# Mutating an antibody Fv against a ketosteroid isomerase-like protein

The target is a ketosteroid isomerase-like protein from Pseudoteredinibacter.

Target sequence: MTDVLIQTRLQLLKDFAQAWNDHDIDALMACMAEGCRFDSSAGADVFGKRAEGVEAVKASYEAIFTVFPDAKWNEDSHFVAGDRGVSEWRFTGTKADGSSVNLMGCDLFVFEGDKILVKDSYRKNPA

Starting Fv, numbered sequentially along each chain: VH: EVQLQQSGAELVKAGASVKLSCPASGLTSTVYLDHWVKQRPEQGLEWIGRIDSINRKTKFDPKFQGKATITADTSSNTAYLQLSSLTSEDTAVYYCARFVPGLIWYWGQGTTLTVSS VL: DIQMTQSSSSFSVSLGDRVTITCKATEDVSELVAWYQQKPGSAPRLLISGASILQTGVPSRFSGSGSGKDYTLSITSLQTEDVATYYCQQIFNGSGTFGGGTKLEIK

All structures and binding outcomes below are computed predictions, not measurements.

## Heavy-chain Leu33Phe

Predicted affinity increases with heavy-chain Leu33Phe. The leucine, in CDR-H1, has no consistent contact with the target, whereas phenylalanine reaches Pro69 in a target loop. Aromatic rings stack well against proline, which probably explains the gain. A salt bridge also appears between heavy-chain Arg50 and target Glu62 and may contribute. This mutant becomes the parent sequence, on which the next mutations are made.

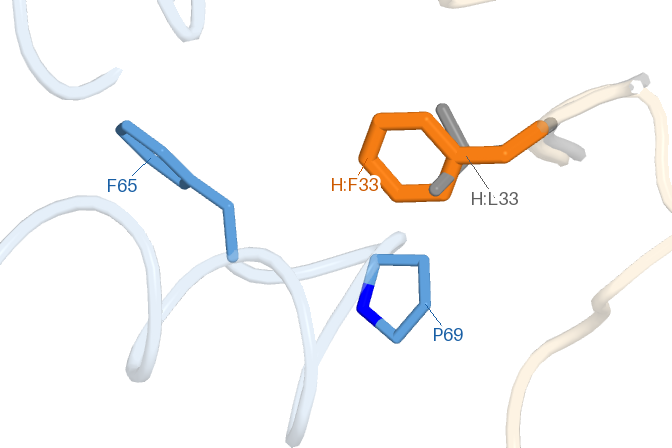
Heavy-chain Leu33Phe near target Phe65 and Pro69, with the old side chain in gray, the new one in orange and target residues in blue. The close-ups each come from a single predicted structure, whose polar contacts are dashed; the text goes by what most predictions agree on, which may be fewer bonds.

## Light-chain Phe92Leu

Light-chain Phe92Leu gives a large predicted loss. In the parent sequence, this CDR-L3 phenylalanine lies against Ala59 and Ala63 on a target helix, and its backbone hydrogen-bonds to that of Ala63. The mutant cannot be placed reliably on the target, so its contacts are unknown. Alanines leave a shallow, nonpolar surface, which a broad ring plausibly covers better than a branched leucine. Phe92 stays.

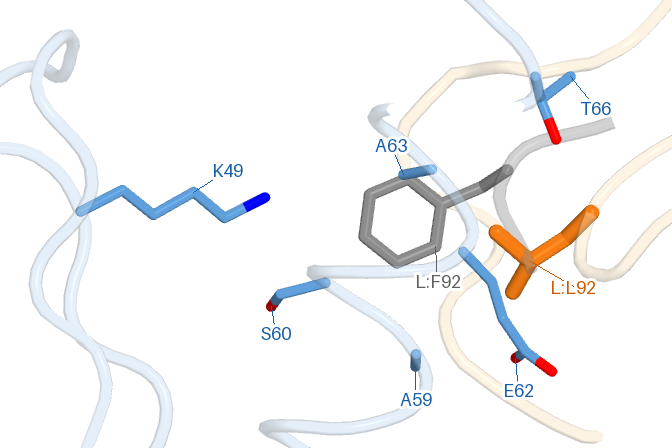
Light-chain Phe92Leu with nearby target residues, including Ala59, Glu62, Ala63 and Thr66.

## Heavy-chain Asp52Leu + light-chain Asn93Leu

The double mutant heavy-chain Asp52Leu + light-chain Asn93Leu underperforms badly in silico. Asp52, in CDR-H2, only grazes target His23, while Asn93, in CDR-L3, rests against target Ala59. Both mutations replace a polar group with a hydrophobic one of similar size, and no dependable binding mode emerges. Either or both could be responsible, and neither is kept.

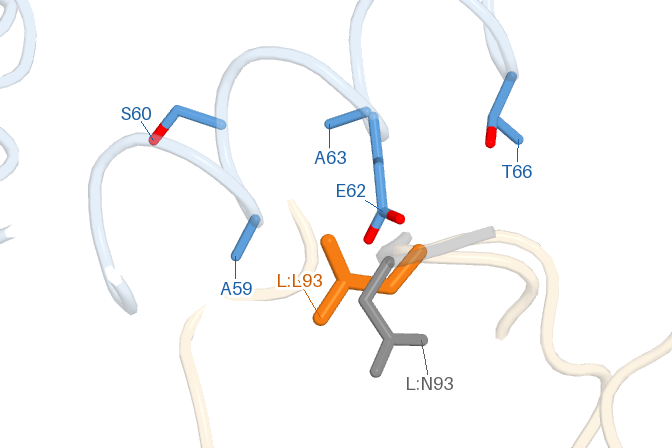
Light-chain Asn93Leu, one mutation of the pair, beside target Ala59, Ser60, Glu62, Ala63 and Thr66.

## Light-chain Leu32Tyr

With light-chain Leu32Tyr, the modelled interface deteriorates sharply. This CDR-L1 leucine sits against Ala63 and Val67 of the target helix, a good match between aliphatic side chains. Tyrosine is longer, more rigid and polar at its tip, so it may not fit the same space, although the modelled complex is too uncertain to show a clash. The parent sequence is unchanged.

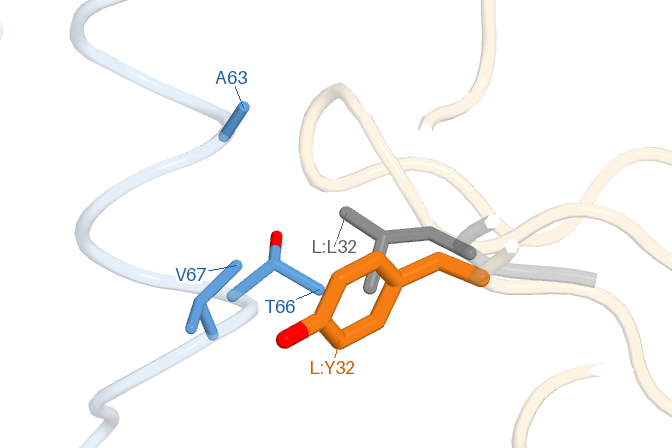
Light-chain Leu32Tyr next to target Ala63, Thr66 and Val67.

## Light-chain Leu32Arg

Light-chain Leu32Arg is predicted to be strongly deleterious. Again there is no trustworthy complex to inspect. Arginine is more flexible than tyrosine, but it brings a charge to a spot where target Ala63 and Val67 offer nothing to neutralize it. Taken together, the two mutants suggest that this patch prefers a compact, nonpolar partner. Leu32 is retained.

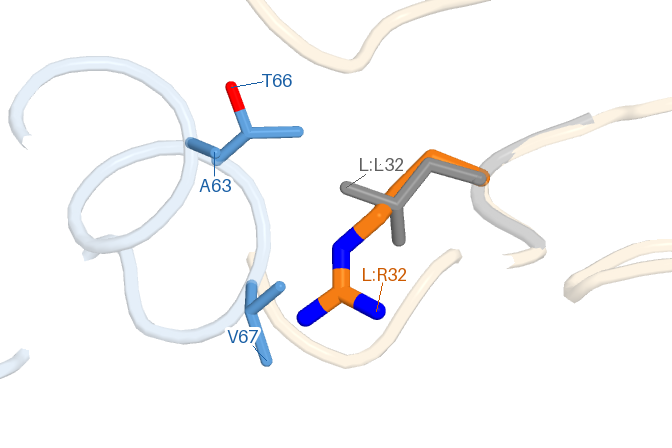
Light-chain Leu32Arg, overlaid on the parent sequence's pose, with target Ala63, Thr66 and Val67.

## Light-chain Asp28Arg

Predicted affinity decreases steeply with light-chain Asp28Arg. The CDR-L1 aspartate forms a salt bridge with Lys49 on a target strand. The mutant has no well-defined placement, and the likely cause is the charge reversal, which removes an attraction and would put a positive group near the lysine. Asp28 remains.

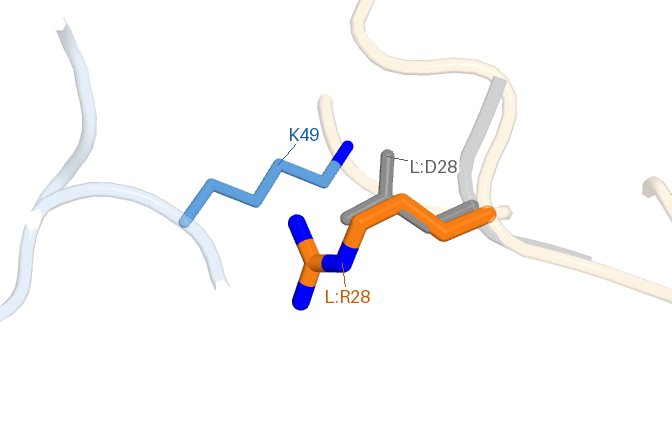
Light-chain Asp28Arg, superimposed on the parent sequence's pose, near target Lys49.

## Light-chain Ser30Trp

Light-chain Ser30Trp is predicted to be neutral. The serine, also in CDR-L1, hydrogen-bonds to target Lys49. Tryptophan gives up that bond and instead lies against target Ser40, Lys49 and Ser60. There is evidently room for a large ring in the model, but the extra contact with this rather polar surface seems only to offset the lost bond. The parent sequence keeps its serine.

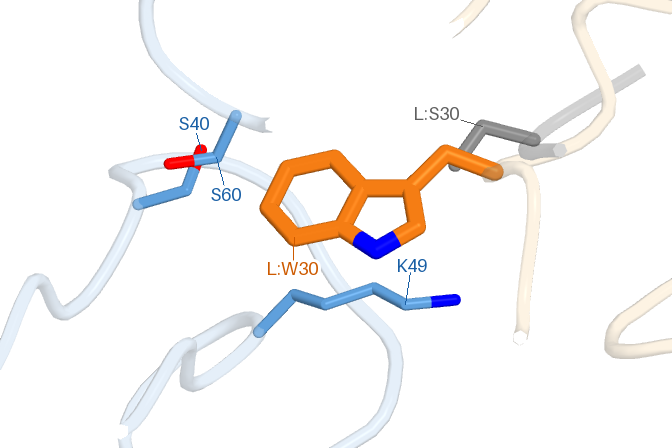
Light-chain Ser30Trp among target Ser40, Lys49 and Ser60.

## Heavy-chain Gly102Thr

A large predicted loss follows from heavy-chain Gly102Thr. This CDR-H3 glycine just brushes target Thr94, Lys95 and Ala96, and the mutant fails to settle into a credible complex. Such light contact does not explain the outcome by itself. A beta-branched side chain may crowd the target, or the loop may need a backbone shape that glycine adopts more easily. The mutation is dropped.

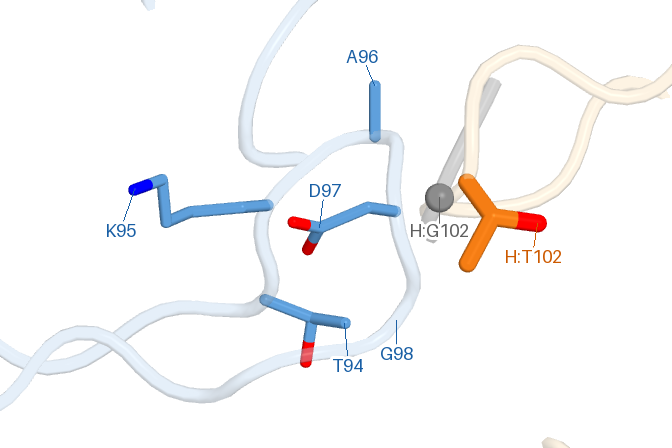
Heavy-chain Gly102Thr alongside the target stretch from Thr94 to Gly98.

## Light-chain Leu32Thr + Phe92Leu

Light-chain Leu32Thr + Phe92Leu falls far below the parent sequence in silico. Thr32 touches target Thr66 in place of Ala63 and Val67. Leu92 contacts target Glu62 and Ala63, but loses Ala59 and the backbone hydrogen bond to Ala63.

The changes spread further. Light-chain Ile53 picks up target Ala96, and light-chain Asn93 picks up target Glu62. Meanwhile, heavy-chain Arg50 loses its salt bridge to Glu62, and heavy-chain Asn55 loses its hydrogen bonds to the backbone of target Asp22 and His23. This suggests that the whole Fv shifts when its hold on the helix changes. Phe92Leu alone already gives a large predicted loss, so the effect of Leu32Thr is unclear. Neither is carried forward.

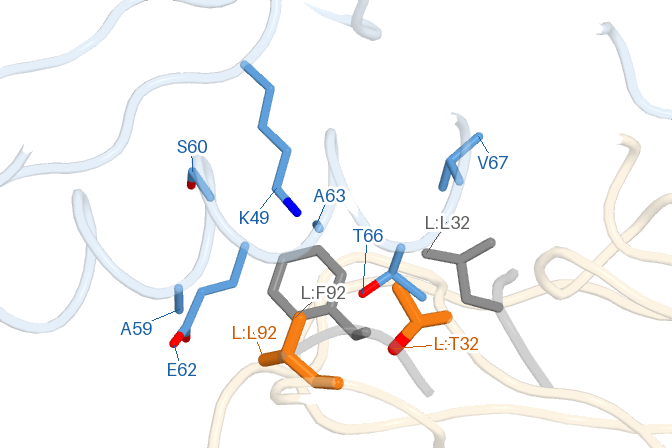
Light-chain Leu32Thr + Phe92Leu with nearby target residues, including Ala59, Glu62, Ala63, Thr66 and Val67.

## Heavy-chain Pro101Arg

The modelled interface deteriorates severely with heavy-chain Pro101Arg. The proline, in CDR-H3, nestles against target Pro69, Asp70 and Thr94. An arginine could in principle pair with Asp70, but no convincing complex is obtained. Proline's compact ring and its restraint on the loop backbone probably matter more than that potential charge pair. Pro101 stays.

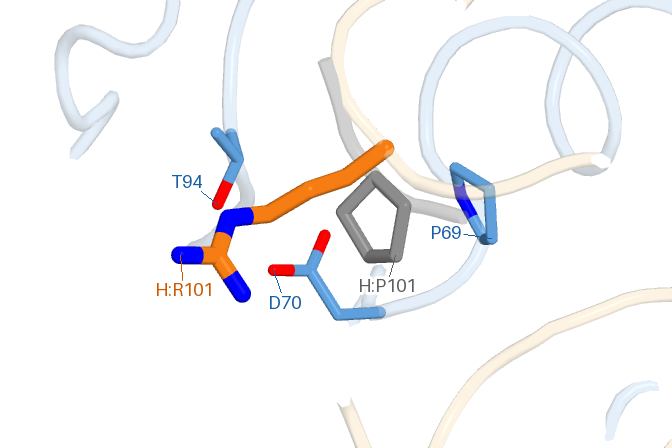
Heavy-chain Pro101Arg beside target Pro69, Asp70 and Thr94.

## Heavy-chain Asp52Tyr

Predicted affinity increases greatly with heavy-chain Asp52Tyr. Where the aspartate only skims target His23, tyrosine lies against both His23 and Phe65, and it hydrogen-bonds to His23 and to the backbone of target Pro69.

The site appears to suit a side chain that combines reach, an aromatic face and a polar tip. Removing a negative charge near the target's acidic Asp22 and Asp24 may also help. The earlier leucine removed that charge too, but it has neither ring nor hydroxyl, and its own effect was never isolated. Tyr52 joins Phe33 in the parent sequence.

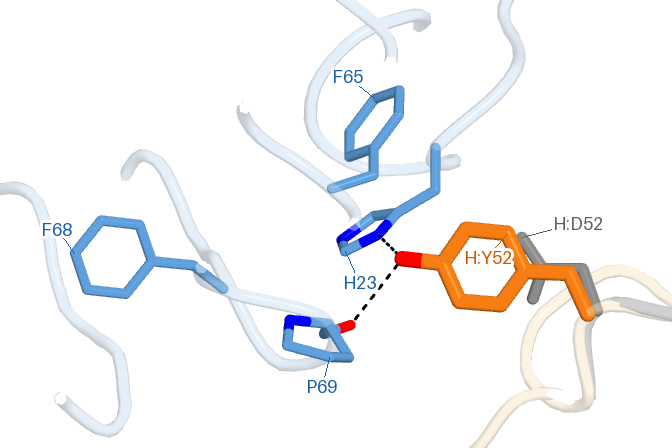
Heavy-chain Asp52Tyr with target His23, Phe65, Phe68 and Pro69.

## Heavy-chain Lys57His

Heavy-chain Lys57His leaves predicted affinity about where it was. The CDR-H2 lysine touches target Asp24 and forms salt bridges with Asp24 and Asp26. Histidine keeps the contact with Asp24 but not the salt bridges. These charge pairs may be worth little because water competes for them, as is common at protein surfaces. With no predicted gain, Lys57 is kept.

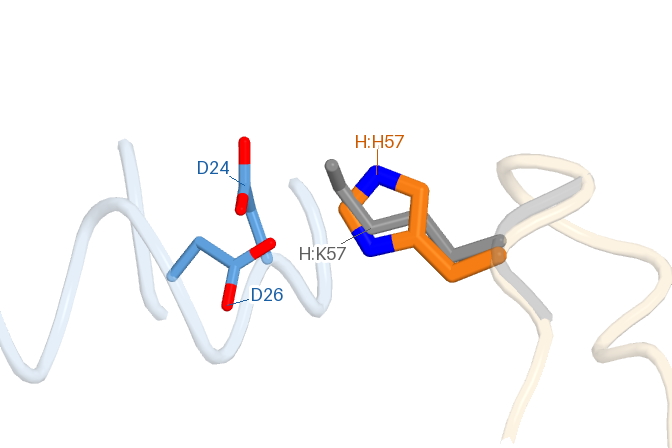
Heavy-chain Lys57His near target Asp24 and Asp26.

## Heavy-chain Arg56Gly + Trp105Phe

Heavy-chain Arg56Gly + Trp105Phe outperforms the parent sequence in silico. Neither position 56 in CDR-H2 nor position 105 in CDR-H3 has a persistent target contact, before or after mutation, so the contacts do not explain the gain. Glycine might ease the turn next to Asn55, or phenylalanine might alter how CDR-H3 is supported. The two effects cannot be separated, and both mutations enter the parent sequence.

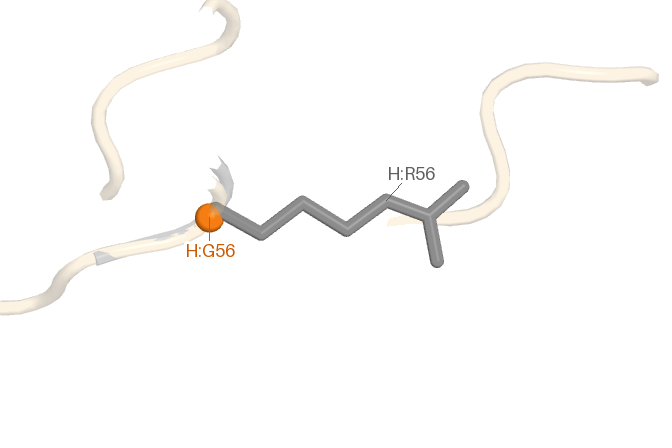
Heavy-chain Arg56Gly, with no target residue close enough to be drawn.

## Heavy-chain Asn55Lys

Heavy-chain Asn55Lys is predicted to be highly deleterious. The CDR-H2 asparagine hydrogen-bonds to the backbone of target Asp22 and His23. Lysine trades those bonds for contact and a salt bridge with Asp22. In addition, heavy-chain Phe33 and Tyr52 both lose contact with target Phe65, and heavy-chain Ile54 loses target His23.

The short amide probably holds the loop at the distance its neighbors need, which a long, flexible lysine cannot do even with a matching charge. Asn55 is retained.

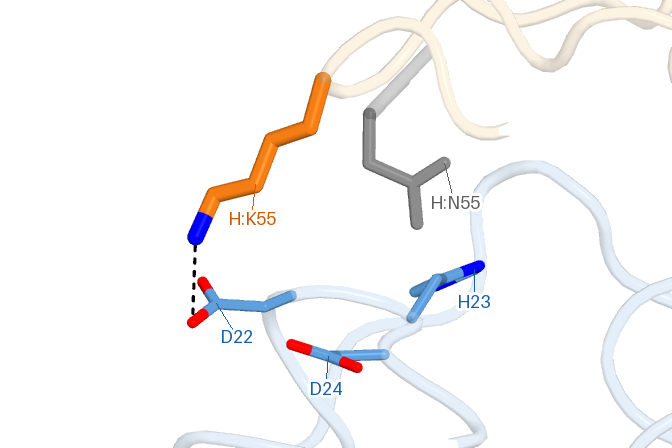
Heavy-chain Asn55Lys beside target Asp22, His23 and Asp24.

## The final design and what the target wants

The best design overall carries heavy-chain Leu33Phe + Asp52Tyr + Arg56Gly + Trp105Phe, with the light chain unchanged. It far outperforms the starting Fv in silico, and its interface is modelled with confidence.

Final sequence: VH: EVQLQQSGAELVKAGASVKLSCPASGLTSTVYFDHWVKQRPEQGLEWIGRIYSINGKTKFDPKFQGKATITADTSSNTAYLQLSSLTSEDTAVYYCARFVPGLIFYWGQGTTLTVSS VL: DIQMTQSSSSFSVSLGDRVTITCKATEDVSELVAWYQQKPGSAPRLLISGASILQTGVPSRFSGSGSGKDYTLSITSLQTEDVATYYCQQIFNGSGTFGGGTKLEIK

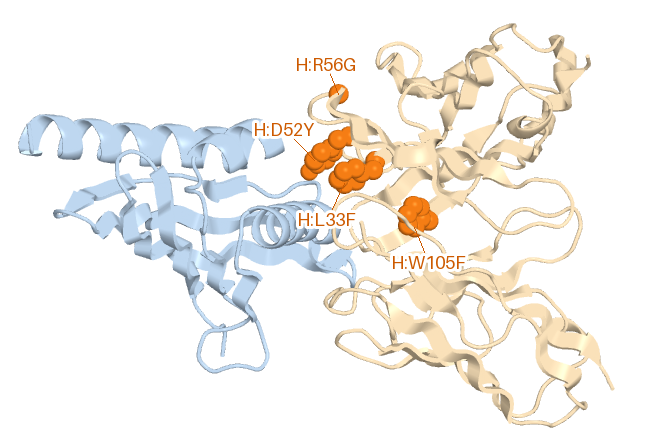
The whole final complex, with the target in pale blue, the Fv in pale orange and side chains that differ from the start as orange spheres.

The predictions favor aromatic side chains around target His23, Phe65 and Pro69: phenylalanine at heavy-chain 33 and, above all, tyrosine at heavy-chain 52. Next to these, they favor a short amide, heavy-chain Asn55, bonding to the target backbone. In CDR-H3, they favor compact Pro101 and Gly102 against the target's Pro69 and Thr94 region. Heavy-chain Gly56 and Phe105 are supported only as a pair.

Along the target helix from Ala59 to Val67, the models prefer the nonpolar shapes of light-chain Leu32 and Phe92. They also prefer light-chain Asp28 opposite target Lys49, while light-chain 30 and heavy-chain 57 each tolerate the alternative tried.

The predictions argue against bulky or charged residues at light-chain 32, losing the ring at light-chain 92, a positive charge facing target Lys49, larger side chains at heavy-chain 101 or 102, and trading the backbone hydrogen bonds of heavy-chain Asn55 for a salt bridge.